The starting design is an antibody Fv directed at an AsnC family transcriptional regulator from the Terrabacteria group.

Target sequence: MAVTAVVLLKLEPGKARQAIQRIGRVVGVREAHVITGPWDGICMAEARDLSALGSLVISKIQRVDGVEDTLTCLVV

Starting design: VH: QVQLKESGPGILQPSQTLSLTCSFSGFDLSFWDSGISWIRQPSGKGLEWLAHIYQFDNEAYNPSLKSRLKISKDTSNNQVFLKITSVDTADTATYYCVQKRMRYWGQGTSVTVSS VL: DIVLTQSPGSLAVSLGQRATISCRASESLVDNGRKYLHWYQQKPGQPPKLLIYRASRRASGIPDRFSGSGSRTDFTLTINPVEADDVATYYCQQDFKYPYTFGAGTKLEIK

Binder residues are marked HC (heavy chain) or LC (light chain), and unmarked residues belong to the target. Numbering is sequential along each chain. All structures and outcomes are computed predictions, not measurements.

The heavy chain lies across a target helix and strand. HC Tyr54 and HC Phe56 cover a largely nonpolar patch formed by Leu50, Leu53, Ile58, Thr72 and Leu74. HC Asp33 hydrogen-bonds to Gln62, Thr70 and Thr72, and HC Lys100 pairs with Asp69. The light chain meets a more polar surface around Glu12, Arg63, Val67 and Glu68. Each design is compared with its parent, the best design so far.

## Design 1: HC 29, LC 34

Mutating HC leucine 29 to alanine and LC arginine 34 to serine gives a predicted improvement in binding. HC Ala29 still rests on Leu71, while LC Ser34 hydrogen-bonds to the backbone of Arg63 and Asp65 in place of Val67. LC Arg57 gains a salt bridge to Asp65, and LC Arg54 loses one to Glu68. The small hydroxyl may suit this loop's exposed backbone, though neither mutation is isolated. Both carry forward.

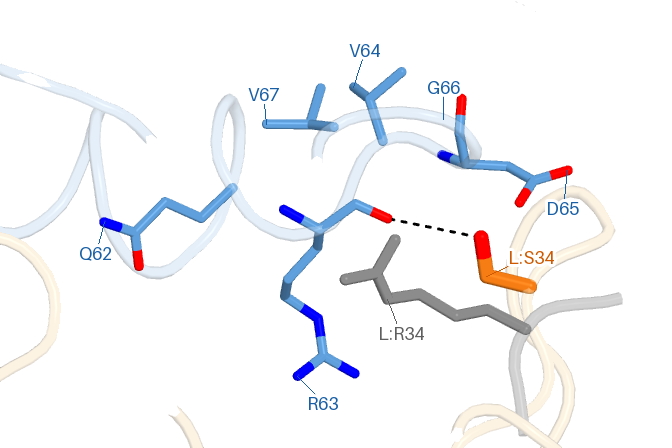
LC arginine 34 to serine beside target residues Gln62 to Val67, with the old side chain gray, the new one orange and the target blue. These views use one predicted model apiece and draw its polar contacts as dashes; the text counts only contacts that most of the models share.

## Design 2: HC 33, LC 53

With HC aspartate 33 to alanine and LC tyrosine 53 to phenylalanine, the target is predicted to be held far more weakly. The mutations remove the carboxylate that bonds to Thr70 and Thr72 and the framework hydroxyl that bonds to Glu68. The complex cannot be placed reliably, so the cause remains uncertain.

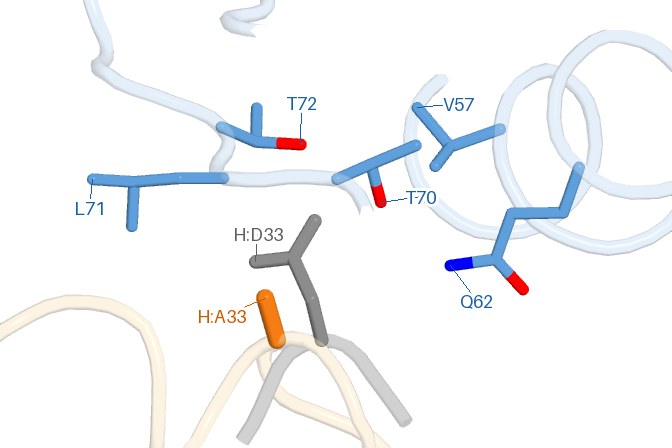
HC aspartate 33 to alanine, with Gln62, Thr70, Leu71 and Thr72.

## Design 3: HC 33, HC 101

The combination of HC aspartate 33 to isoleucine and HC arginine 101 to lysine sharply reduces predicted affinity. HC Ile33, whose side chain cannot hydrogen-bond, keeps no lasting contact. HC Lys101 only grazes Gln62 and Val67, whereas the arginine bonds to the Glu68 backbone. Both mutations probably loosen the hold on the strand.

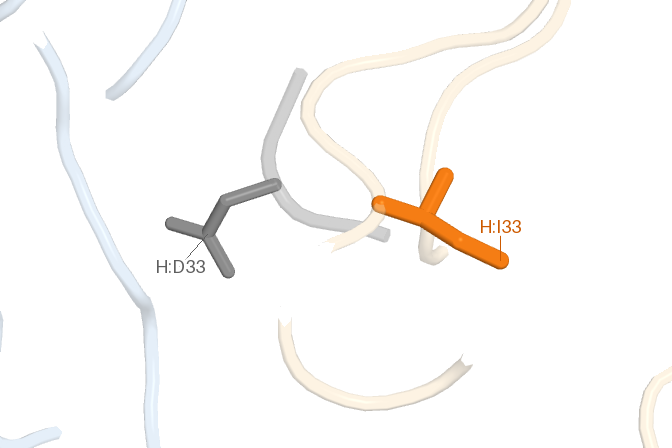
HC aspartate 33 to isoleucine, with the old binder overlaid on the new pose and no target residue near enough to draw.

## Design 4: HC 58

For HC asparagine 58 to isoleucine, predicted binding deteriorates. The asparagine hydrogen-bonds to Ser55 and the Ser51 backbone and lies against Gly54 and Ile58. The isoleucine offers only nonpolar contact with Ser51 and Gly54, which in this parent apparently does not repay the lost bonds.

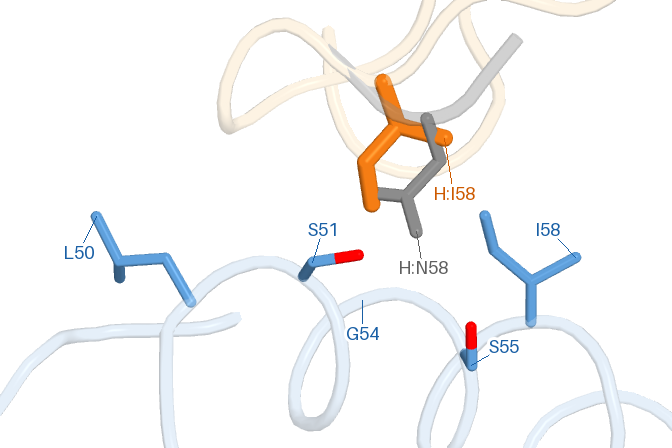
HC asparagine 58 to isoleucine, with Ser51, Gly54, Ser55 and Ile58.

## Design 5: HC 55

The HC glutamine 55 to leucine variant is predicted to bind better than the parent. The glutamine only brushes Thr72, while the leucine settles against Gly54, Val57 and Thr72. Because glycine leaves room on the helix surface, a medium-sized hydrophobic side chain can plausibly fill the space between helix and strand. This design becomes the parent.

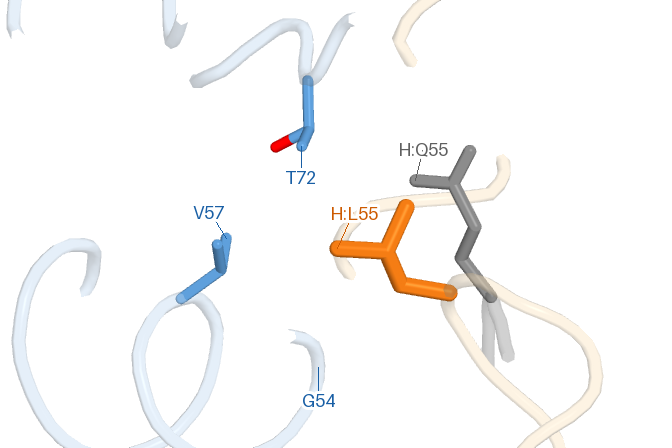
HC glutamine 55 to leucine, with Gly54, Val57 and Thr72.

## Design 6: HC 29, LC 100

Were the binder to take on HC alanine 29 to leucine and LC tyrosine 100 to tryptophan, the expected result would be weaker binding. Either residue at HC 29 touches Leu71. LC Trp100 gives up the tyrosine's marginal contact with Arg63, and HC Leu55 gains Ile58. These small shifts do not explain the decline.

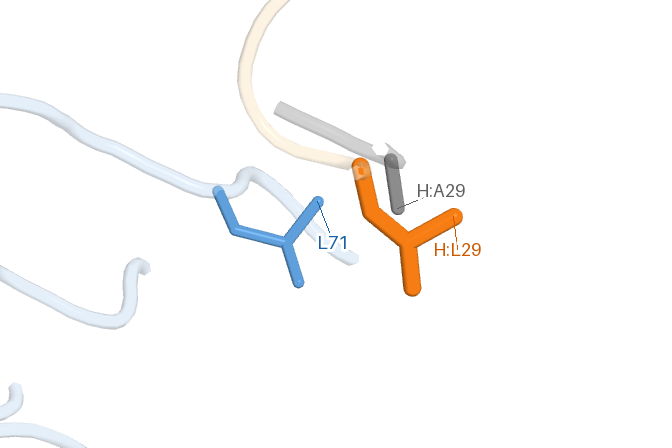
HC alanine 29 to leucine, with Leu71.

## Design 7: HC 33, LC 57

Mutating HC aspartate 33 to tyrosine and LC arginine 57 to proline causes a large predicted decline. No dependable pose emerges. Tyrosine may be too bulky for the aspartate's place against the strand, and proline both constrains the backbone and removes the charge that pairs with Asp65.

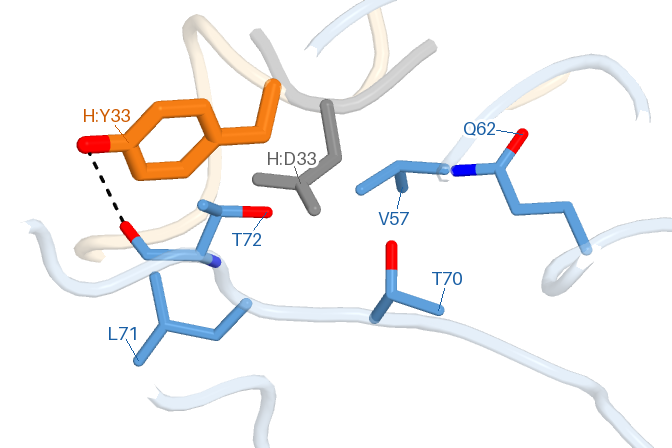
HC aspartate 33 to tyrosine, with Gln62, Thr70, Leu71 and Thr72.

## Design 8: HC 54, HC 55

Should HC tyrosine 54 to phenylalanine and HC leucine 55 to serine be adopted, a weaker hold is expected. HC Phe54 keeps Ile58 but loses Gly54, and HC Ser55 no longer reaches Gly54, Val57 or Thr72. Lost nonpolar coverage is a likely cause, consistent with design 5.

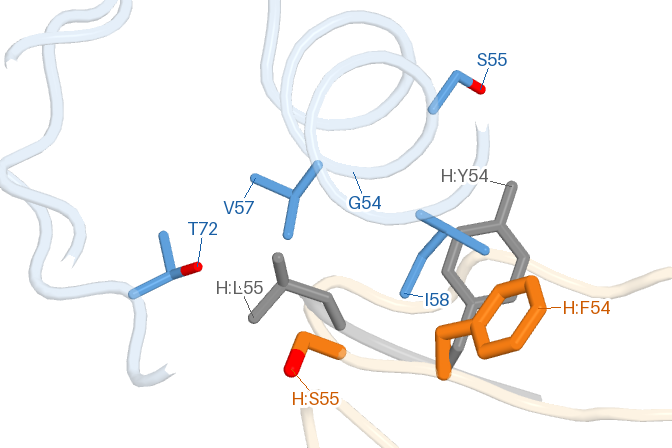
HC tyrosine 54 to phenylalanine and HC leucine 55 to serine, with Gly54, Val57, Ile58 and Thr72.

## Design 9: HC 29, HC 33

Together, HC alanine 29 to serine and HC aspartate 33 to asparagine greatly reduce predicted affinity. HC Ser29 scarcely meets Leu71. HC Asn33 preserves the bonds to Gln62 and Thr72 but loses the one to Thr70. The size of the drop suggests that the aspartate's charge may matter, although the serine could share responsibility.

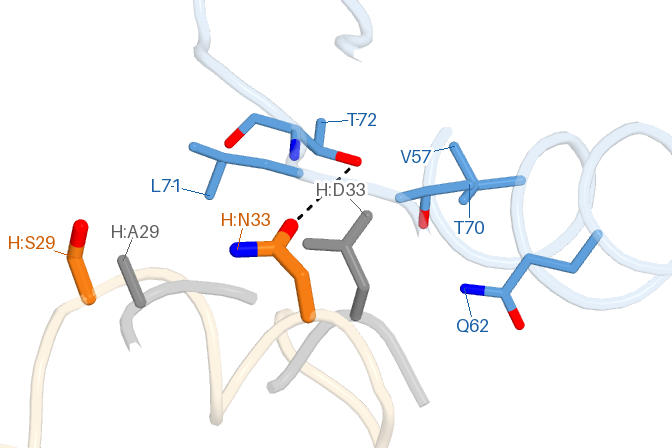
HC aspartate 33 to asparagine and HC alanine 29 to serine, with Gln62, Thr70, Leu71 and Thr72.

## Design 10: HC 55, HC 100

For HC leucine 55 to phenylalanine with HC lysine 100 to isoleucine, predicted binding deteriorates severely. Neither new residue stays in contact with the target. The ring may not fit the leucine's space, and isoleucine cannot pair with Asp69. New salt bridges from HC Arg101 to Asp69 and LC Asp31 to Arg63 evidently do not compensate.

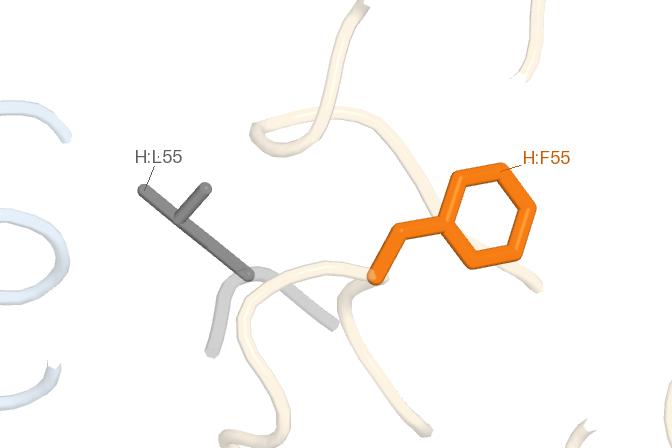
HC leucine 55 to phenylalanine, with the old binder overlaid on the new pose and no target residue near enough to draw.

## Design 11: HC 56, LC 57

The variant with HC phenylalanine 56 to leucine and LC arginine 57 to threonine is predicted to bind far worse than the parent. HC Leu56 keeps Leu50 and Leu53 but loses Thr72 and Leu74, so it seems too small to span helix and strand. LC Thr57 also forfeits the Asp65 salt bridge.

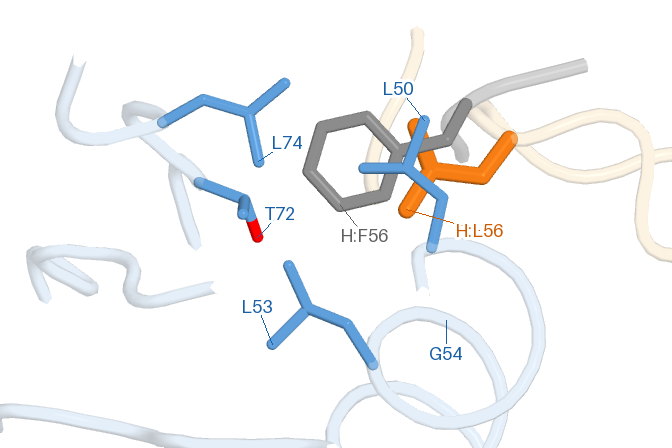
HC phenylalanine 56 to leucine, with Leu50, Leu53, Thr72 and Leu74.

## Design 12: HC 33, LC 57

Introducing HC aspartate 33 to histidine and LC arginine 57 to glutamate would bring a predicted loss of binding. HC His33 retains backbone hydrogen bonds to Gln62, Thr70 and Thr72, but the side-chain bonds to the threonine hydroxyls disappear, and its neighbors lose Leu71. LC Glu57 trades Asp65 for Lys15 as a salt-bridge partner and sits near the like charge of Glu12. The surviving bonds may explain why the loss is smaller than in the other HC 33 designs.

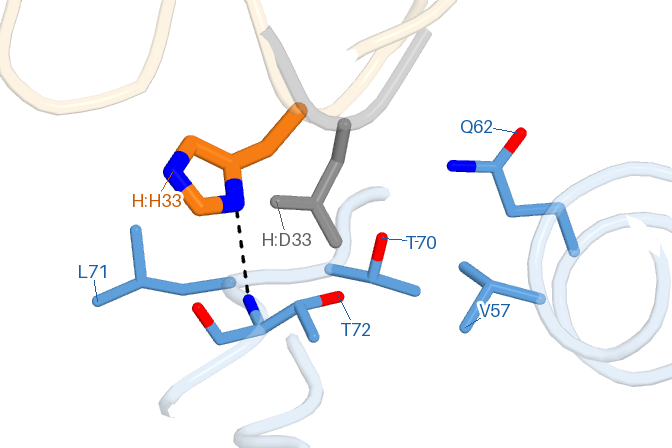
HC aspartate 33 to histidine, with Gln62, Thr70, Leu71 and Thr72.

## Design 13: HC 56

Mutating HC phenylalanine 56 to tryptophan produces a predicted decline. The larger ring keeps Leu50 and Thr72 and adds Gly54, but loses Leu53 and Leu74. HC Leu55 also comes away from Gly54, Val57 and Thr72. Taken with design 11, this suggests that the patch suits a side chain of phenylalanine's size.

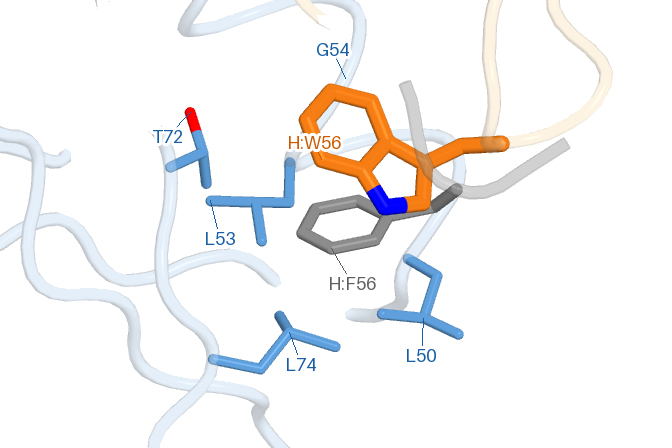
HC phenylalanine 56 to tryptophan, with Leu50, Leu53, Gly54, Thr72 and Leu74.

## Design 14: HC 54, HC 58, LC 31, LC 54

With HC tyrosine 54 to tryptophan, HC asparagine 58 to tyrosine, LC aspartate 31 to threonine and LC arginine 54 to lysine, the target is expected to be held more weakly. Both new rings lie along the helix, but HC Trp54 takes over Val57 and Thr72, apparently displacing HC Leu55. Neither new light-chain residue holds a contact, so the arginine's bonds to the Gln62 and Arg63 backbone are lost. No single cause can be separated.

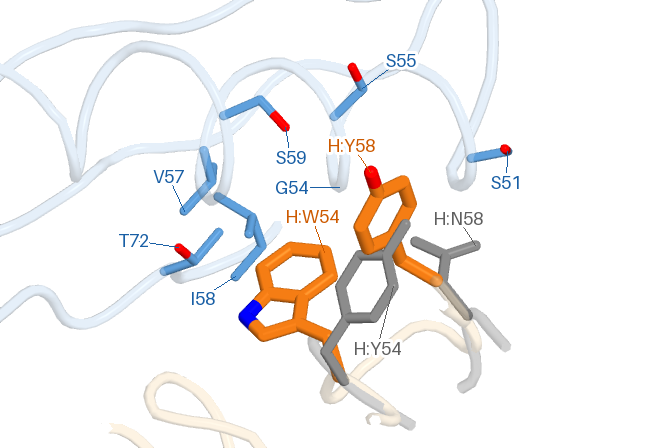
HC tyrosine 54 to tryptophan and HC asparagine 58 to tyrosine, with Gly54, Ser55, Val57, Ile58 and Thr72.

## Design 15: HC 59, LC 96

The pairing of HC glutamate 59 to lysine and LC phenylalanine 96 to aspartate enhances predicted affinity. The phenylalanine hardly meets Arg63, whereas LC Asp96 forms a salt bridge and a backbone hydrogen bond with it. HC 59 has no persistent contact before or after. Charge pairing with Arg63 is a plausible explanation, but the lysine could contribute indirectly. Both mutations carry forward.

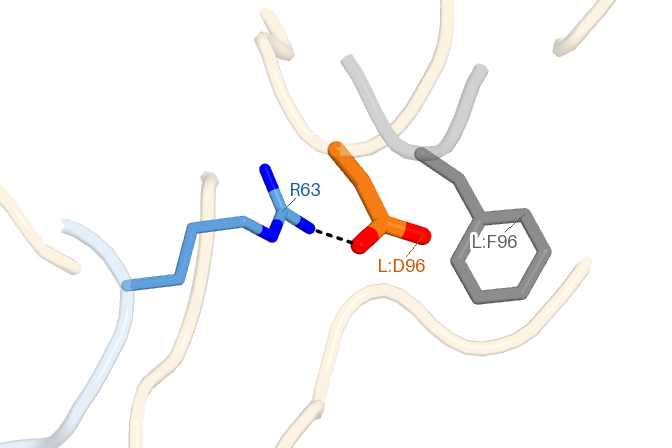
LC phenylalanine 96 to aspartate, with Arg63.

## Design 16: HC 34, LC 54

For HC serine 34 to threonine with LC arginine 54 to lysine, predicted binding is essentially unchanged. HC 34 stays at the fringe of the interface near Gln62. LC Lys54 bonds to the backbone of Val67 instead of Gln62, which may be an even exchange. The parent is retained.

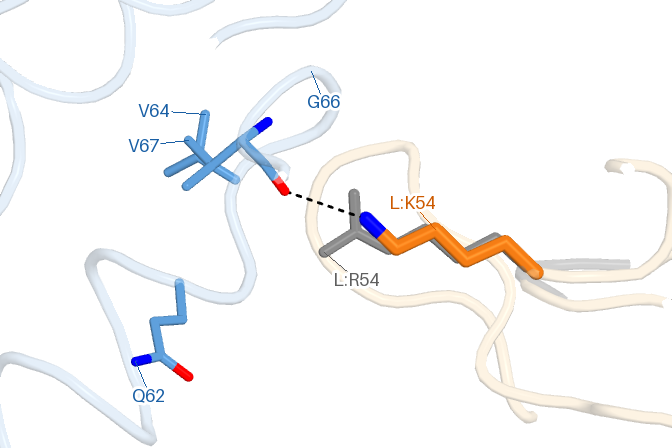
LC arginine 54 to lysine, with Gln62, Val64, Gly66 and Val67.

## Design 17: HC 58

In the current parent, HC asparagine 58 to isoleucine gives a worse predicted binder. The asparagine's hydrogen bonds to the Ser51 side chain and backbone give way to nonpolar contact with Ser51 and Gly54. HC Leu55 gains Ile58, but, as in design 4, the exchange appears unfavorable.

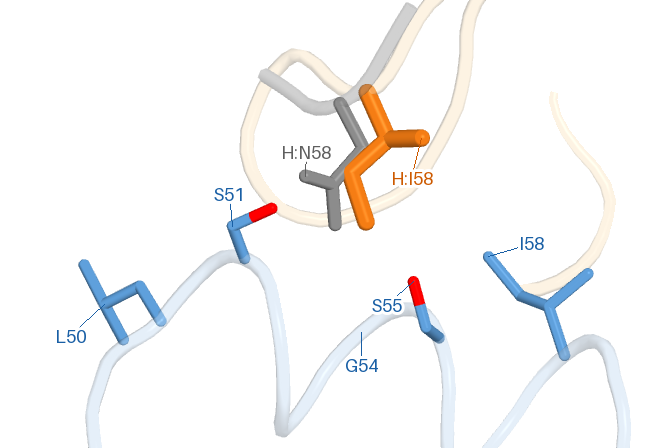
HC asparagine 58 to isoleucine, with Ser51, Gly54, Ser55 and Ile58.

## Design 18: HC 29, HC 58, LC 34, LC 100

Were the binder to take on HC alanine 29 to leucine, HC asparagine 58 to isoleucine, LC serine 34 to arginine and LC tyrosine 100 to tryptophan, predicted binding would improve. LC Arg34 bonds to the backbone of Gln62 and Val67 in place of Arg63 and Asp65, and LC Arg54 regains its Glu68 salt bridge. HC Ile58 now lies against Gly54 and the target's Ile58, while HC Leu55 shifts from Gly54 and Val57 to Ile58. HC Leu29 stays on Leu71, and LC Trp100 makes no lasting contact.

Three of these mutations appear in designs that fare worse (4, 6 and 17), and the fourth reverses part of design 1. Their effects therefore seem to depend on context, and none can be credited alone. All are kept.

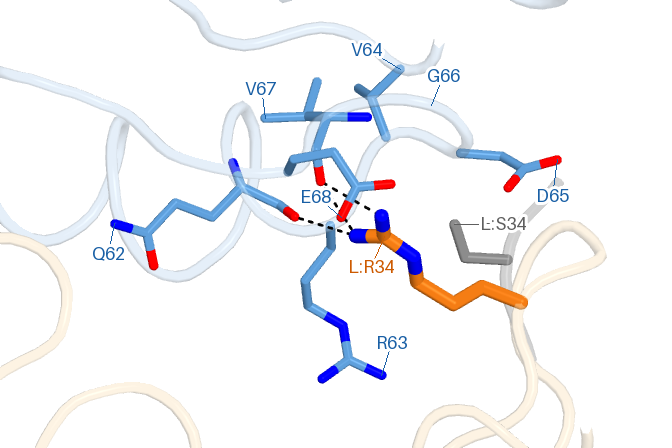
LC serine 34 to arginine, with target residues Gln62 to Glu68.

## The final design and the target's preferences

Design 18 is the best overall, with a confidently modelled interface and far better predicted binding than the start. It differs from the start by HC Leu55, HC Ile58, HC Lys59, LC Asp96 and LC Trp100.

Final design: VH: QVQLKESGPGILQPSQTLSLTCSFSGFDLSFWDSGISWIRQPSGKGLEWLAHIYLFDIKAYNPSLKSRLKISKDTSNNQVFLKITSVDTADTATYYCVQKRMRYWGQGTSVTVSS VL: DIVLTQSPGSLAVSLGQRATISCRASESLVDNGRKYLHWYQQKPGQPPKLLIYRASRRASGIPDRFSGSGSRTDFTLTINPVEADDVATYYCQQDDKYPWTFGAGTKLEIK

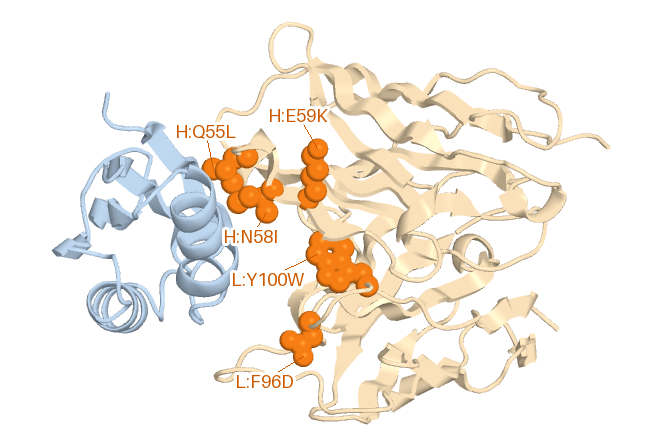
The final complex, with the target pale blue, the binder pale orange and side chains that differ from the start as orange spheres.

On the nonpolar patch between helix and strand, the predictions favor hydrophobic side chains of fitted size: leucine at HC 55, phenylalanine at HC 56 and tyrosine at HC 54. Along the strand, they favor aspartate at HC 33 for Thr70 and Thr72, a nonpolar residue at HC 29 for Leu71, and basic residues at HC 100 and HC 101 near Glu68 and Asp69. Every design replacing HC Asp33 fares worse, although each carries a second mutation.

On the light chain, the predictions favor complementary charges: aspartate at LC 96 for Arg63, a basic residue at LC 54 near Glu68, and arginine at LC 57 near Glu12 and Asp65. LC 34 suits a hydrogen-bond donor to the target's backbone.

The predictions argue against removing these charges, shrinking HC 55 or HC 56, or enlarging the side chains from HC 54 to HC 56. At HC 58, they favor asparagine over isoleucine as a lone change, and isoleucine succeeds only within the final combination.